# Designing a nanobody against ribosomal protein mL49

Our target is the large ribosomal subunit protein mL49 from Piroplasmida.

Here is its sequence: MPINIHKIPFHIRRTSSDNLAVFLKYKNNKNTVFTVIRKIKGNREILLNELAIICGHRPISMPRSIVIKGNYKNKIKQYLKGIGF

And here is our starting nanobody, numbered sequentially rather than by an antibody scheme: QVQLVESGGGSVQAGGSLRLSCAASGKTDIILTRGWFRQAPGKEREGVAALLTKVGKTYYADSVKGRFTVSLDNAKNTVYLQMNSLKPEDTALYYCAAGYLGAYGALDPEYYNYWGQGTQVTVSA

Computed backbone of the complex, before any changes:
Amino acid sequence: MPINIHKIPFHIRRTSSDNLAVFLKYKNNKNTVFTVIRKIKGNREILLNELAIICGHRPISMPRSIVIKGNYKNKIKQYLKGIGF
Amino acid sequence: QVQLVESGGGSVQAGGSLRLSCAASGKTDIILTRGWFRQAPGKEREGVAALLTKVGKTYYADSVKGRFTVSLDNAKNTVYLQMNSLKPEDTALYYCAAGYLGAYGALDPEYYNYWGQGTQVTVSA
């Protein structure tokens, strides 16, 4: 059951293709994977705290994204969809 | 999808105790918060207690602090509300709820996605 997303202090916009901007990025000859979230608006600090709970460790806030080591793409998408984004 | 089933409600005299249970089933791996809410006739639903499932932190309404304890049995996917020193003003329909938000708004019913049917608690003077 979706909640009132207008009361949530952060917002995630979908891409023009109606997808959540959550994707994987590989580094070190594909030995390391990061999950990247883009199109974030509002209070990032609250979203960072939520993601730390989901992923078990602290994500990194970048100027236009949030990055977390590991493959959490599906879990983060499920979380965002569950909220109503 | 998450299904929640409450049990353990009933009638008790003031000063007594009850223990409510809330069993969850379905896709619970991304549920970050489990909460207990109550609604008396003619009043709005209010937060009573909540628990962050991944870290175990708890939250309580001021009116129940020291009397009520929320806990989680991970193996049974069941949350409990131990209610001690019950008062007539605790009389209400009690609901368990589950939500995707973690710490933000843990006692605010508008941030919970899934709800049980409710179990009645009646406390006589």
């Amino acid at each position: 059951m979706p909640i009132n997303i207008h009361k949530i202090p952060f917002h995630i916009r979908r891409t023009s293709s109606d997808n959540l901007a959550v994707f994987l990025k590989y580094k070190n000859n594909k030995n390391t994977v990061f999950t990247v979230i883009r199109k974030i608006k509002g209070n990032r600090e609250i979203l960072l705290n939520e993601l730390a709970i989901i992923c078990g460790h602290r994500p990194i806030s970048m100027p236009r994204s949030i990055v977390i080591k590991g493959n959490y793409k599906n879990k983060i998408k499920q979380y965002l969809k569950g909220i109503g984004f | 999808q998450v299904q929640l089933v409450e049990s353990g409600g009933g009638s008790v005299q003031a000063g007594g105790s009850l223990r409510l249970s809330c069993a969850a089933s379905g896709k619970t791996d991304i549920i970050l918060t489990r909460g207990w809410f109550r609604q008396a006739p003619g009043k709005e639903r209010e937060g009573v207690a909540a628990l962050l499932t991944k870290v175990g932190k708890t939250y309580y309404a001021d009116s129940v602090k020291g009397r009520f304890t929320v806990s989680l049995d991970n193996a049974k996917n069941t949350v409990y509300l131990q209610m001690n020193s019950l008062k007539p003003e605790d009389t209400a329909l009690y609901y368990c709820a589950a939500g995707y938000l973690g710490a933000y708004g843990a006692l605010d019913p508008e941030y919970y996605n899934y709800w049980g049917q409710g179990t009645q608690v009646t406390v006589s003077a």

All the structures and binding effects that follow are computed, not measured, and they may be mistaken.

## Trial 1: L32F and G102E

We begin with L32F in CDR1 and G102E in CDR3, substitutions that together reduce predicted affinity. Beforehand, binder L32 rests against target I54 and Y79, and the G102 backbone hydrogen-bonds to target E50. Afterward, the complex cannot be modelled reliably. A new glutamate might repel E50, but we cannot separate the edits. The starting sequence remains our working design.

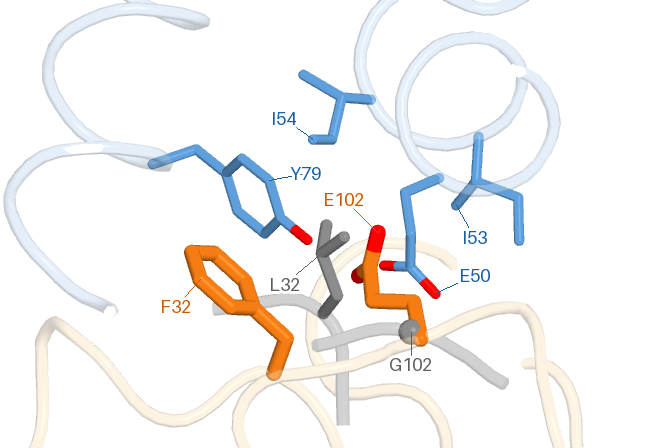
G102E and L32F near target E50, I53, I54 and Y79, with old side chains gray, new ones orange and target residues blue. Here and below, any dashes link polar atoms that lie close in one sampled model; the text counts only contacts that most of the models share.

## Trial 2: L32N

In the L32N variant, the binder's modelled hold on the target is stronger. The polar asparagine only grazes target I54 and Y79, where leucine sat snugly, so the local contacts do not explain the gain. It may come from CDR3, where binder L101 now reaches target I3 and Y79. We carry L32N forward.

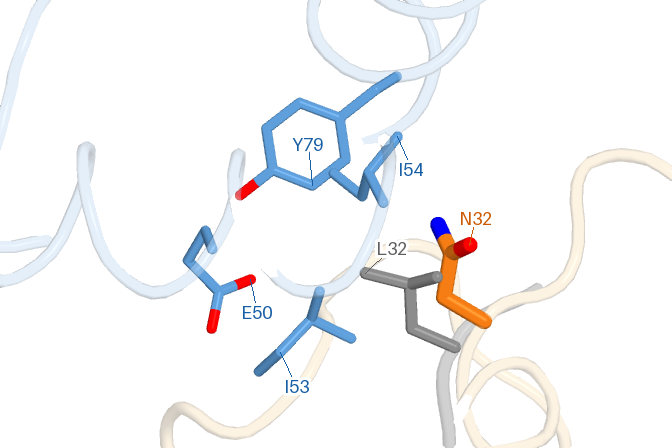
L32N beside target E50, I53, I54 and Y79.

## Trial 3: A103T and Y111F

Carrying A103T and Y111F in CDR3, the binder is about level with the working design in predicted binding. T103 keeps the backbone hydrogen bond to target E50, bonds further to that glutamate and meets target I53. F111, lacking tyrosine's hydroxyl, loses the hydrogen bond to the backbone of target K7, but stays against K7 and picks up neighboring I8. We keep neither edit here.

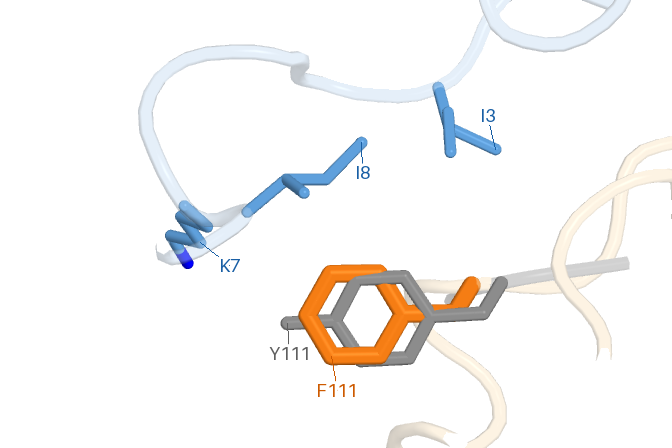
Y111F with target I3, K7 and I8.

## Trial 4: A103T

The A103T substitution alone is predicted to reduce affinity. With alanine, the backbone bonds to target E50; with threonine, we have no trustworthy structure to inspect. Set beside the previous trial, this suggests that threonine's effect depends on what occupies binder position 111. The working design stands.

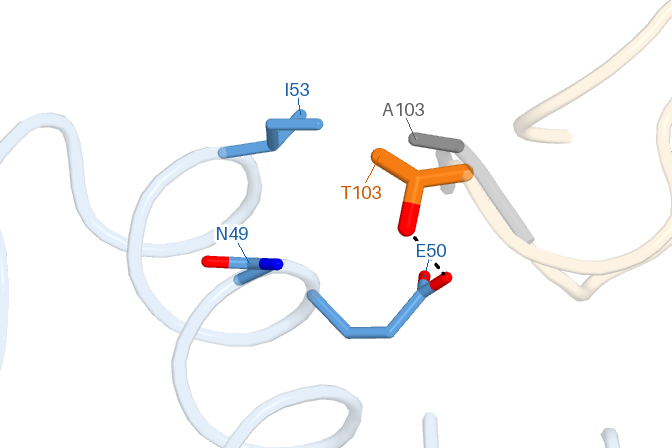
A103T near target N49, E50 and I53.

## Trial 5: I30P, A103T and Y111F

In the variant combining I30P in CDR1 with A103T and Y111F, the computed hold is stronger. P30 merely brushes target Q78, which isoleucine leaned against. T103 adds hydrogen bonding to target E50 and nestles against N49, E50 and I53, while F111 again trades its hydrogen bond for contact with target I8. Binder L101 shifts from target I3 and Y79 to I8, F10 and E50.

Notice that only proline separates this design from trial 3. It tips the balance in this background, perhaps by stiffening CDR1. All three edits enter the working design.

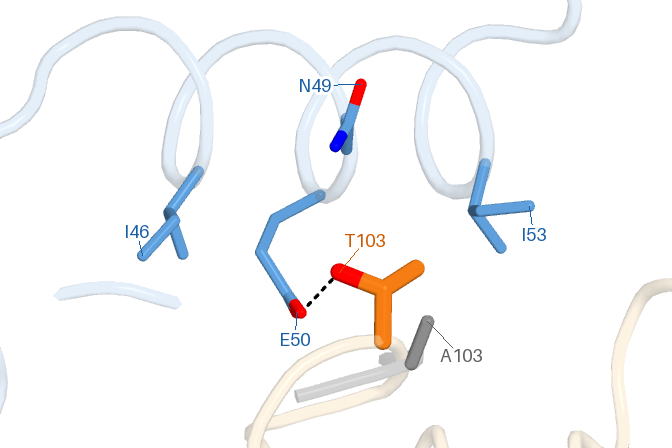
A103T among target I46, N49, E50 and I53.

## Trial 6: N32L

Carrying N32L, which restores the original leucine, the binder is greatly improved in predicted binding. Where asparagine skimmed the surface, leucine settles against hydrophobic target I54. The surrounding loop engages too: binder D29 forms a salt bridge with target K75, and P30 meets target K75 and Y79, although T103 leaves target I53.

So the preference we saw in trial 2 has reversed. The likely lesson is that the intervening edits, possibly the nearby proline, change what fits here. We keep leucine.

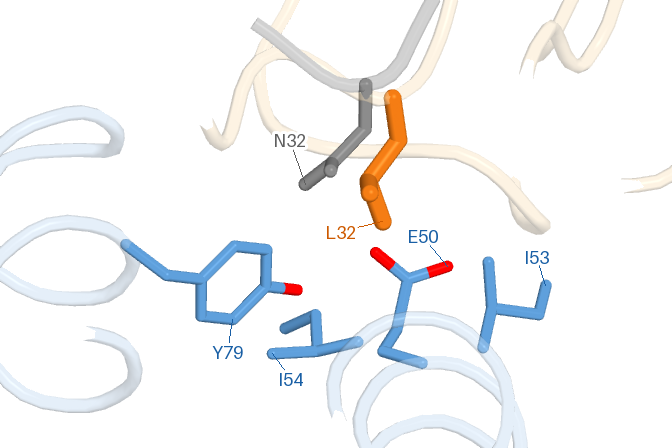
N32L facing target E50, I53, I54 and Y79.

## Trial 7: R34K, K54N and A106G

The R34K, K54N and A106G substitutions, one in each CDR, sharply reduce predicted affinity. Binder K54 lies against target I53, close to the like charge of target K75. Asparagine removes that charge, keeps the contact and hydrogen-bonds to the I53 backbone. Binder positions 34 and 106 have no lasting target contact before or after. Elsewhere, binder L101 gains target I83, and T103 shifts its packing from target E50 to I53. Much of this sounds helpful, so the contacts leave the loss unexplained. We discard the set.

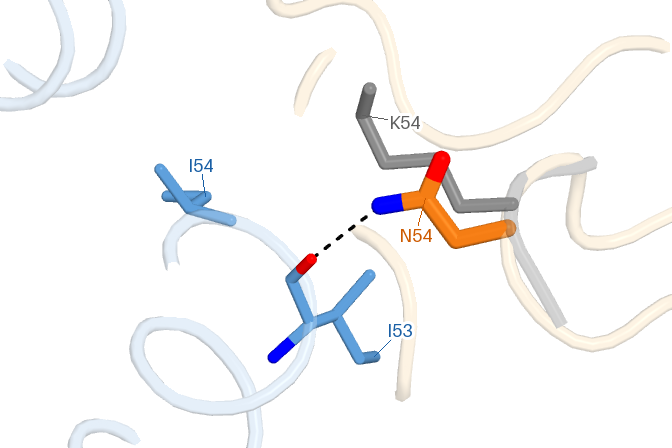
K54N beside target I53 and I54.

## Trial 8: V55A

In the V55A variant, the binder's hold is expected to be weaker. This CDR2 valine touches target I53, and the shorter alanine falls out of reach. Binder L52 loses I53 as well. New contacts, from binder L32 to target Y79 and from binder K54 to the backbone of target I54, apparently cannot replace that hydrophobic cover. Valine stays.

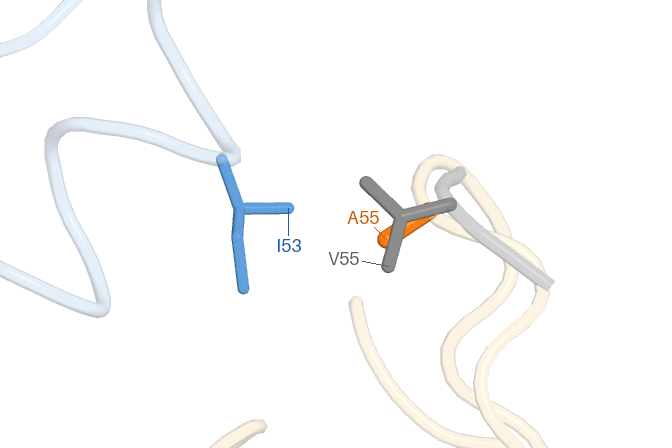
V55A next to target I53.

## Trial 9: K54N and A106G

Carrying K54N and A106G, the binder is impaired in modelled binding relative to the working design. N54 again adds a hydrogen bond to the backbone of target I53, binder L101 gains target I83, and position 106 stays off the interface. None of that explains the decline. It is milder than in trial 7, suggesting that R34K adds a cost in that combination. We adopt neither edit.

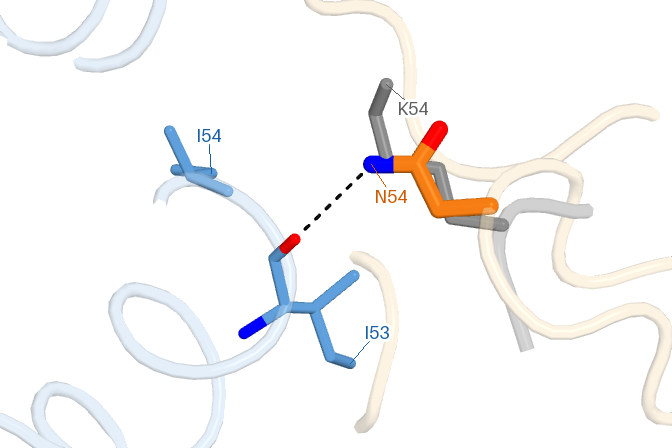
K54N with target I53 and I54.

## Trial 10: V55F and Y100V

The V55F and Y100V substitutions greatly reduce computed affinity. In the working design, V55 meets target I53, while Y100 in CDR3 lies across target Y79 and G82. The variant has no dependable placement. Phenylalanine may crowd CDR2, or valine may be too small to replace the tyrosine ring, and we cannot tell which matters. Both are dropped.

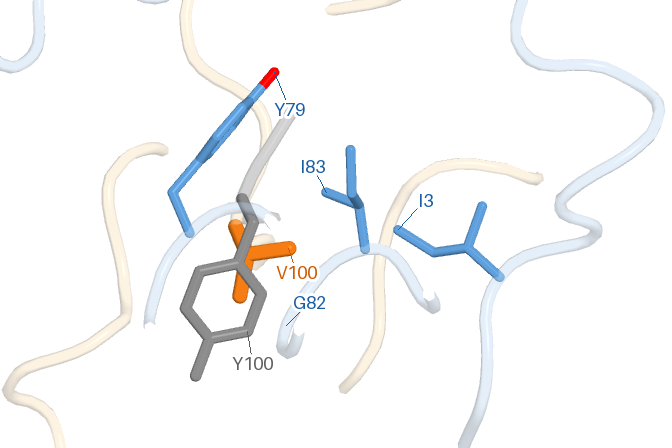
Y100V near target I3, Y79, G82 and I83.

## Trial 11: R34K, K54N and V55A

In the variant with R34K, K54N and V55A, the predicted hold is weaker. Binder position 34 remains out of contact, N54 gains its bond to the backbone of target I53, and L101 reaches target I83. But A55 gives up valine's contact with I53, a plausible cost given trial 8. The working design is unchanged.

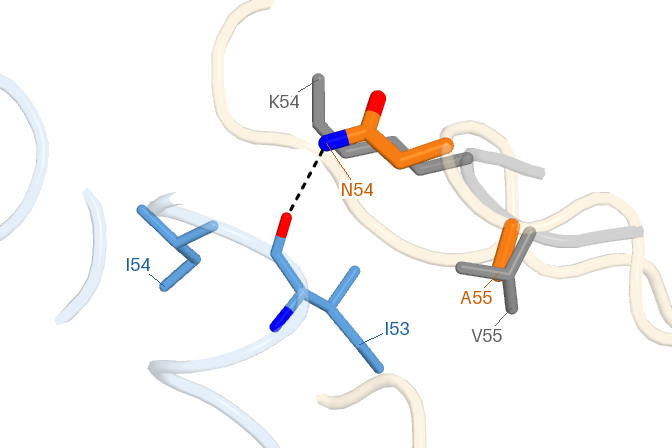
K54N and V55A beside target I53 and I54.

## Trial 12: T103M

Carrying T103M in CDR3, the binder falls behind the working design in predicted binding. Methionine retains the packing against target N49 and E50, keeps the backbone hydrogen bond and even extends to target I53. What it lacks is threonine's hydroxyl, which bonds to E50. That polar contact seems worth more here than extra reach, so we retain threonine.

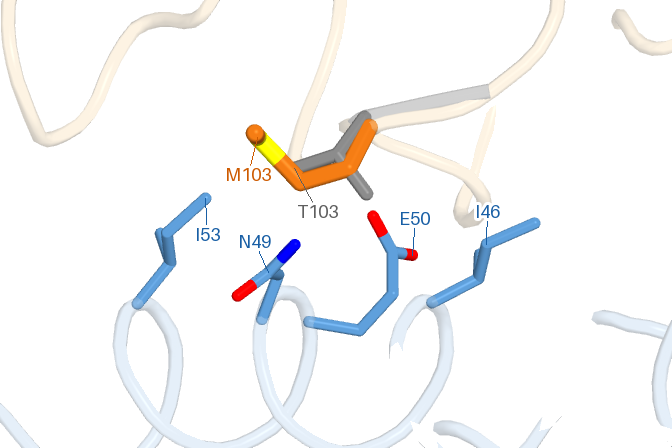
T103M among target I46, N49, E50 and I53.

## Trial 13: K54N and V55A

The K54N and V55A substitutions lower expected affinity. N54 adds its bond to the backbone of target I53, and binder L32 gains target Y79, but binder positions 52 and 55 both let go of I53. Once again, uncovering that isoleucine looks costly. The outcome resembles trial 11, so R34K shows no clear penalty in this combination. We leave the pair behind.

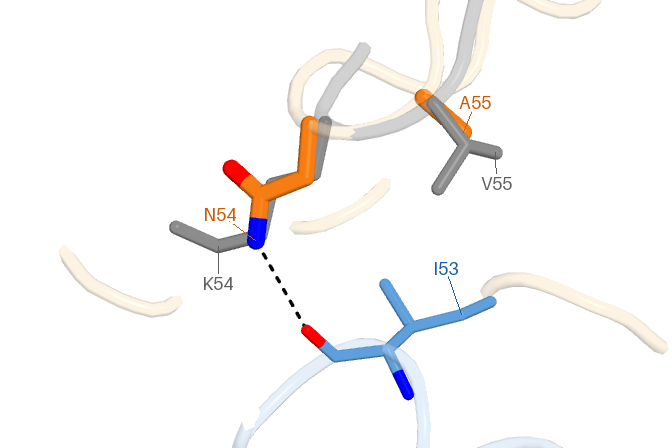
K54N and V55A around target I53.

## Trial 14: F111Y

In the F111Y variant, the modelled hold is weaker. Either ring lies against target I3, K7 and I8, and tyrosine restores the hydrogen bond to the K7 backbone. The contacts alone do not explain the loss; perhaps taking the hydroxyl out of water costs more than the bond repays. This single edit does show that phenylalanine is favored in the working design, where it stays.

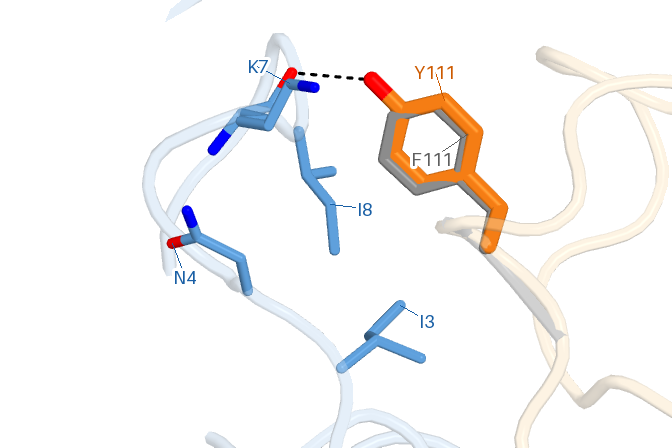
F111Y with target I3, N4, K7 and I8.

## Trial 15: P30G, L32N and G102F

Carrying P30G, L32N and G102F, the binder is severely impaired in predicted binding. Proline's contacts with target K75, Q78 and Y79 dwindle to a faint touch on Q78, N32 leaves target I54, and F102 loses the backbone bond to target E50. Binder D29 also loses its salt bridge, while L52 and Y100 part from target I53 and Y79, respectively. Some contacts form, including binder L101 with target I53, but both CDR1 and CDR3 appear unsettled. We reject the set without blaming any one edit.

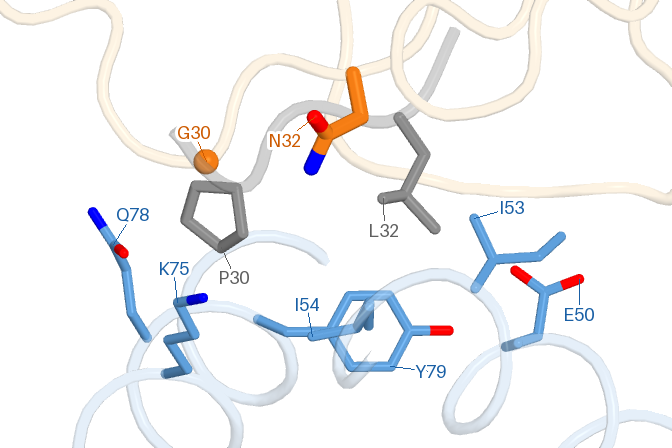
P30G and L32N near target I54, K75, Q78 and Y79.

## Trial 16: L101F

The L101F substitution in CDR3 is predicted to reduce affinity steeply. The ring keeps leucine's contacts with target I8, F10 and E50 and adds P9, I46 and I83, while binder D108 gains a salt bridge to target K7. But consider the other loops: binder D29 and P30 lose target K75, and L52 loses target I53. The bulkier residue may win local contact by shifting the rest of the binder. We keep leucine.

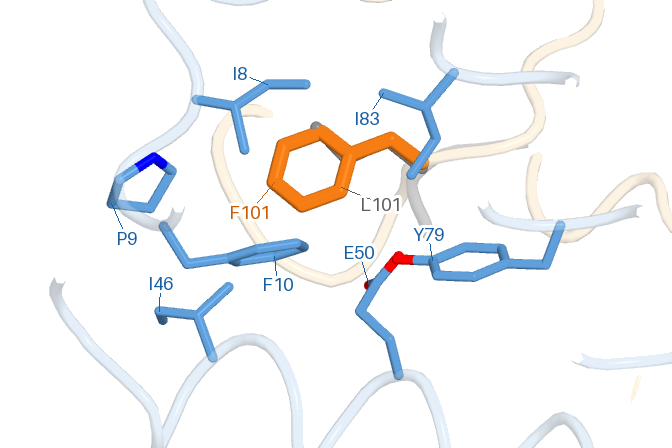
L101F among target I8, P9, F10, I46, E50 and I83.

## Trial 17: T33I and K57R

In the variant with T33I in CDR1 and K57R in CDR2, the computed hold is stronger. Neither position touches the target consistently, before or after, although binder L101 gains target I83. An indirect effect on loop shape is possible, but the contacts do not reveal which edit is responsible. Both join the working design.

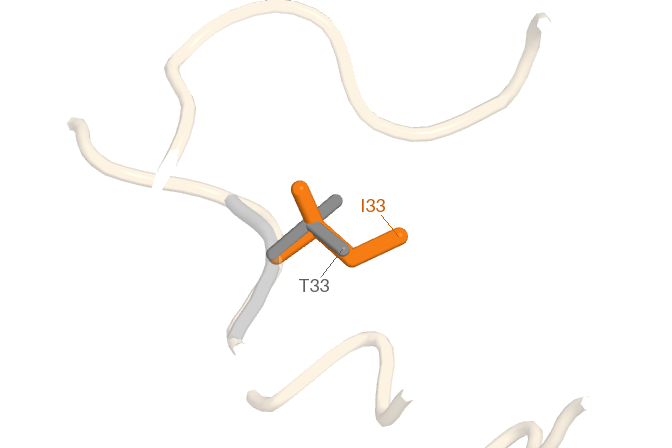
T33I, with no target residue near enough to be drawn.

## Trial 18: L32T, L52W and Y100F

Carrying L32T, L52W and Y100F, the binder is far poorer than the working design in predicted binding. Each edit alters an existing contact: L32 with target I53 and I54, L52 with I53, and Y100 with target Y79 and G82. The new arrangement is too uncertain to read. A smaller, polar threonine and a bulky tryptophan could spoil the fit around I53, but that is conjecture. We keep none.

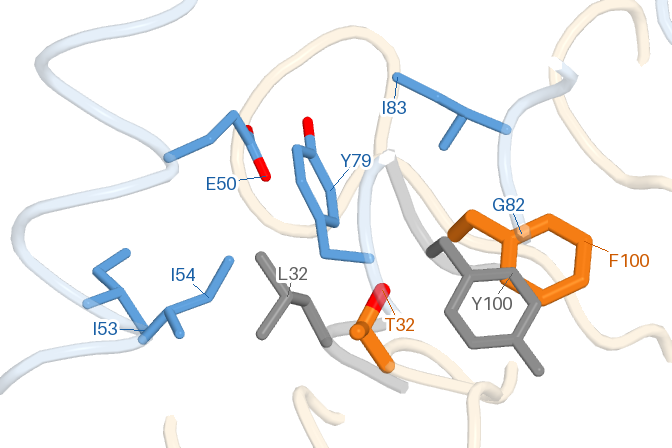
Y100F and L32T near target I53, I54, Y79 and G82.

## Trial 19: L101M

The L101M substitution reduces modelled affinity. Like leucine, methionine contacts target I8, F10, E50 and I83, and binder N113 gains packing against target M1, so the contacts offer no explanation. Together with trial 16, this suggests that the site suits leucine's compact, branched shape better than a ring or a flexible chain. Leucine stays.

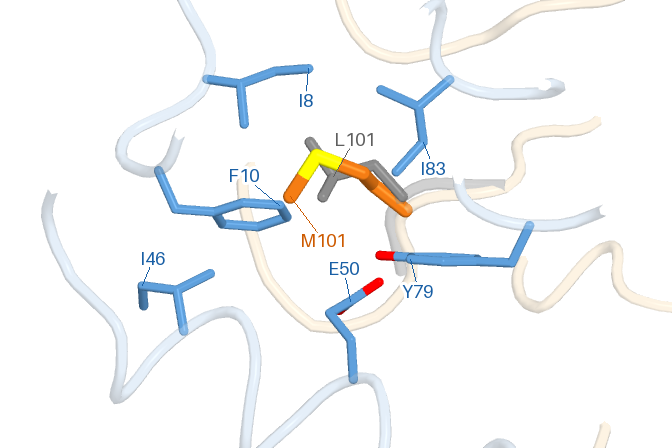
L101M among target I8, F10, E50 and I83.

## What this target wants from a binder

Our best design comes from trial 17. It carries I30P, T33I, K57R, A103T and Y111F, has a confidently modelled interface, and is predicted to bind far better than the start.

Here is its sequence: QVQLVESGGGSVQAGGSLRLSCAASGKTDPILIRGWFRQAPGKEREGVAALLTKVGRTYYADSVKGRFTVSLDNAKNTVYLQMNSLKPEDTALYYCAAGYLGTYGALDPEFYNYWGQGTQVTVSA

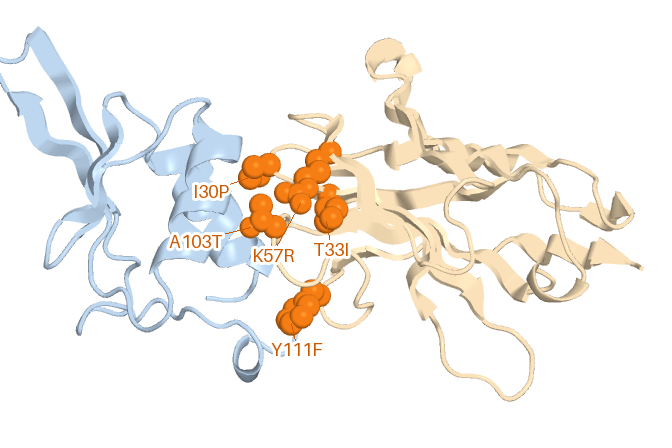
The whole final complex, with the target pale blue, the binder pale orange and side chains that differ from the start as orange spheres.

In CDR1, the predictions favor acidic D29 opposite target K75, with rigid P30 against target K75, Q78 and Y79. They favor hydrophobic cover over target I53 from binder L32, L52 and V55, with L32 also reaching target I54. Binder K54 is retained despite the nearby positive charge, though its replacement is never tested alone. Away from the contact surface, binder I33 and R57 are favored as a pair.

In CDR3, the preferred design has aromatic Y100 over target Y79 and G82, and leucine at 101 against target I8, F10 and I83. Small G102 and hydroxyl-bearing T103 hydrogen-bond to target E50, and nonpolar F111 lies against target K7 and I8. The unedited Y104 meets target P9 and I46, E110 pairs with target K7, and N113 bonds to the backbone of target M1 and G82.

The predictions discourage shrinking binder V55, putting phenylalanine or methionine at 101, and giving up the hydroxyl of T103. Large residues at 102 also fare poorly, though we see them only in combinations. Above all, the predictions favor keeping all three loops seated together over adding a contact at any one position.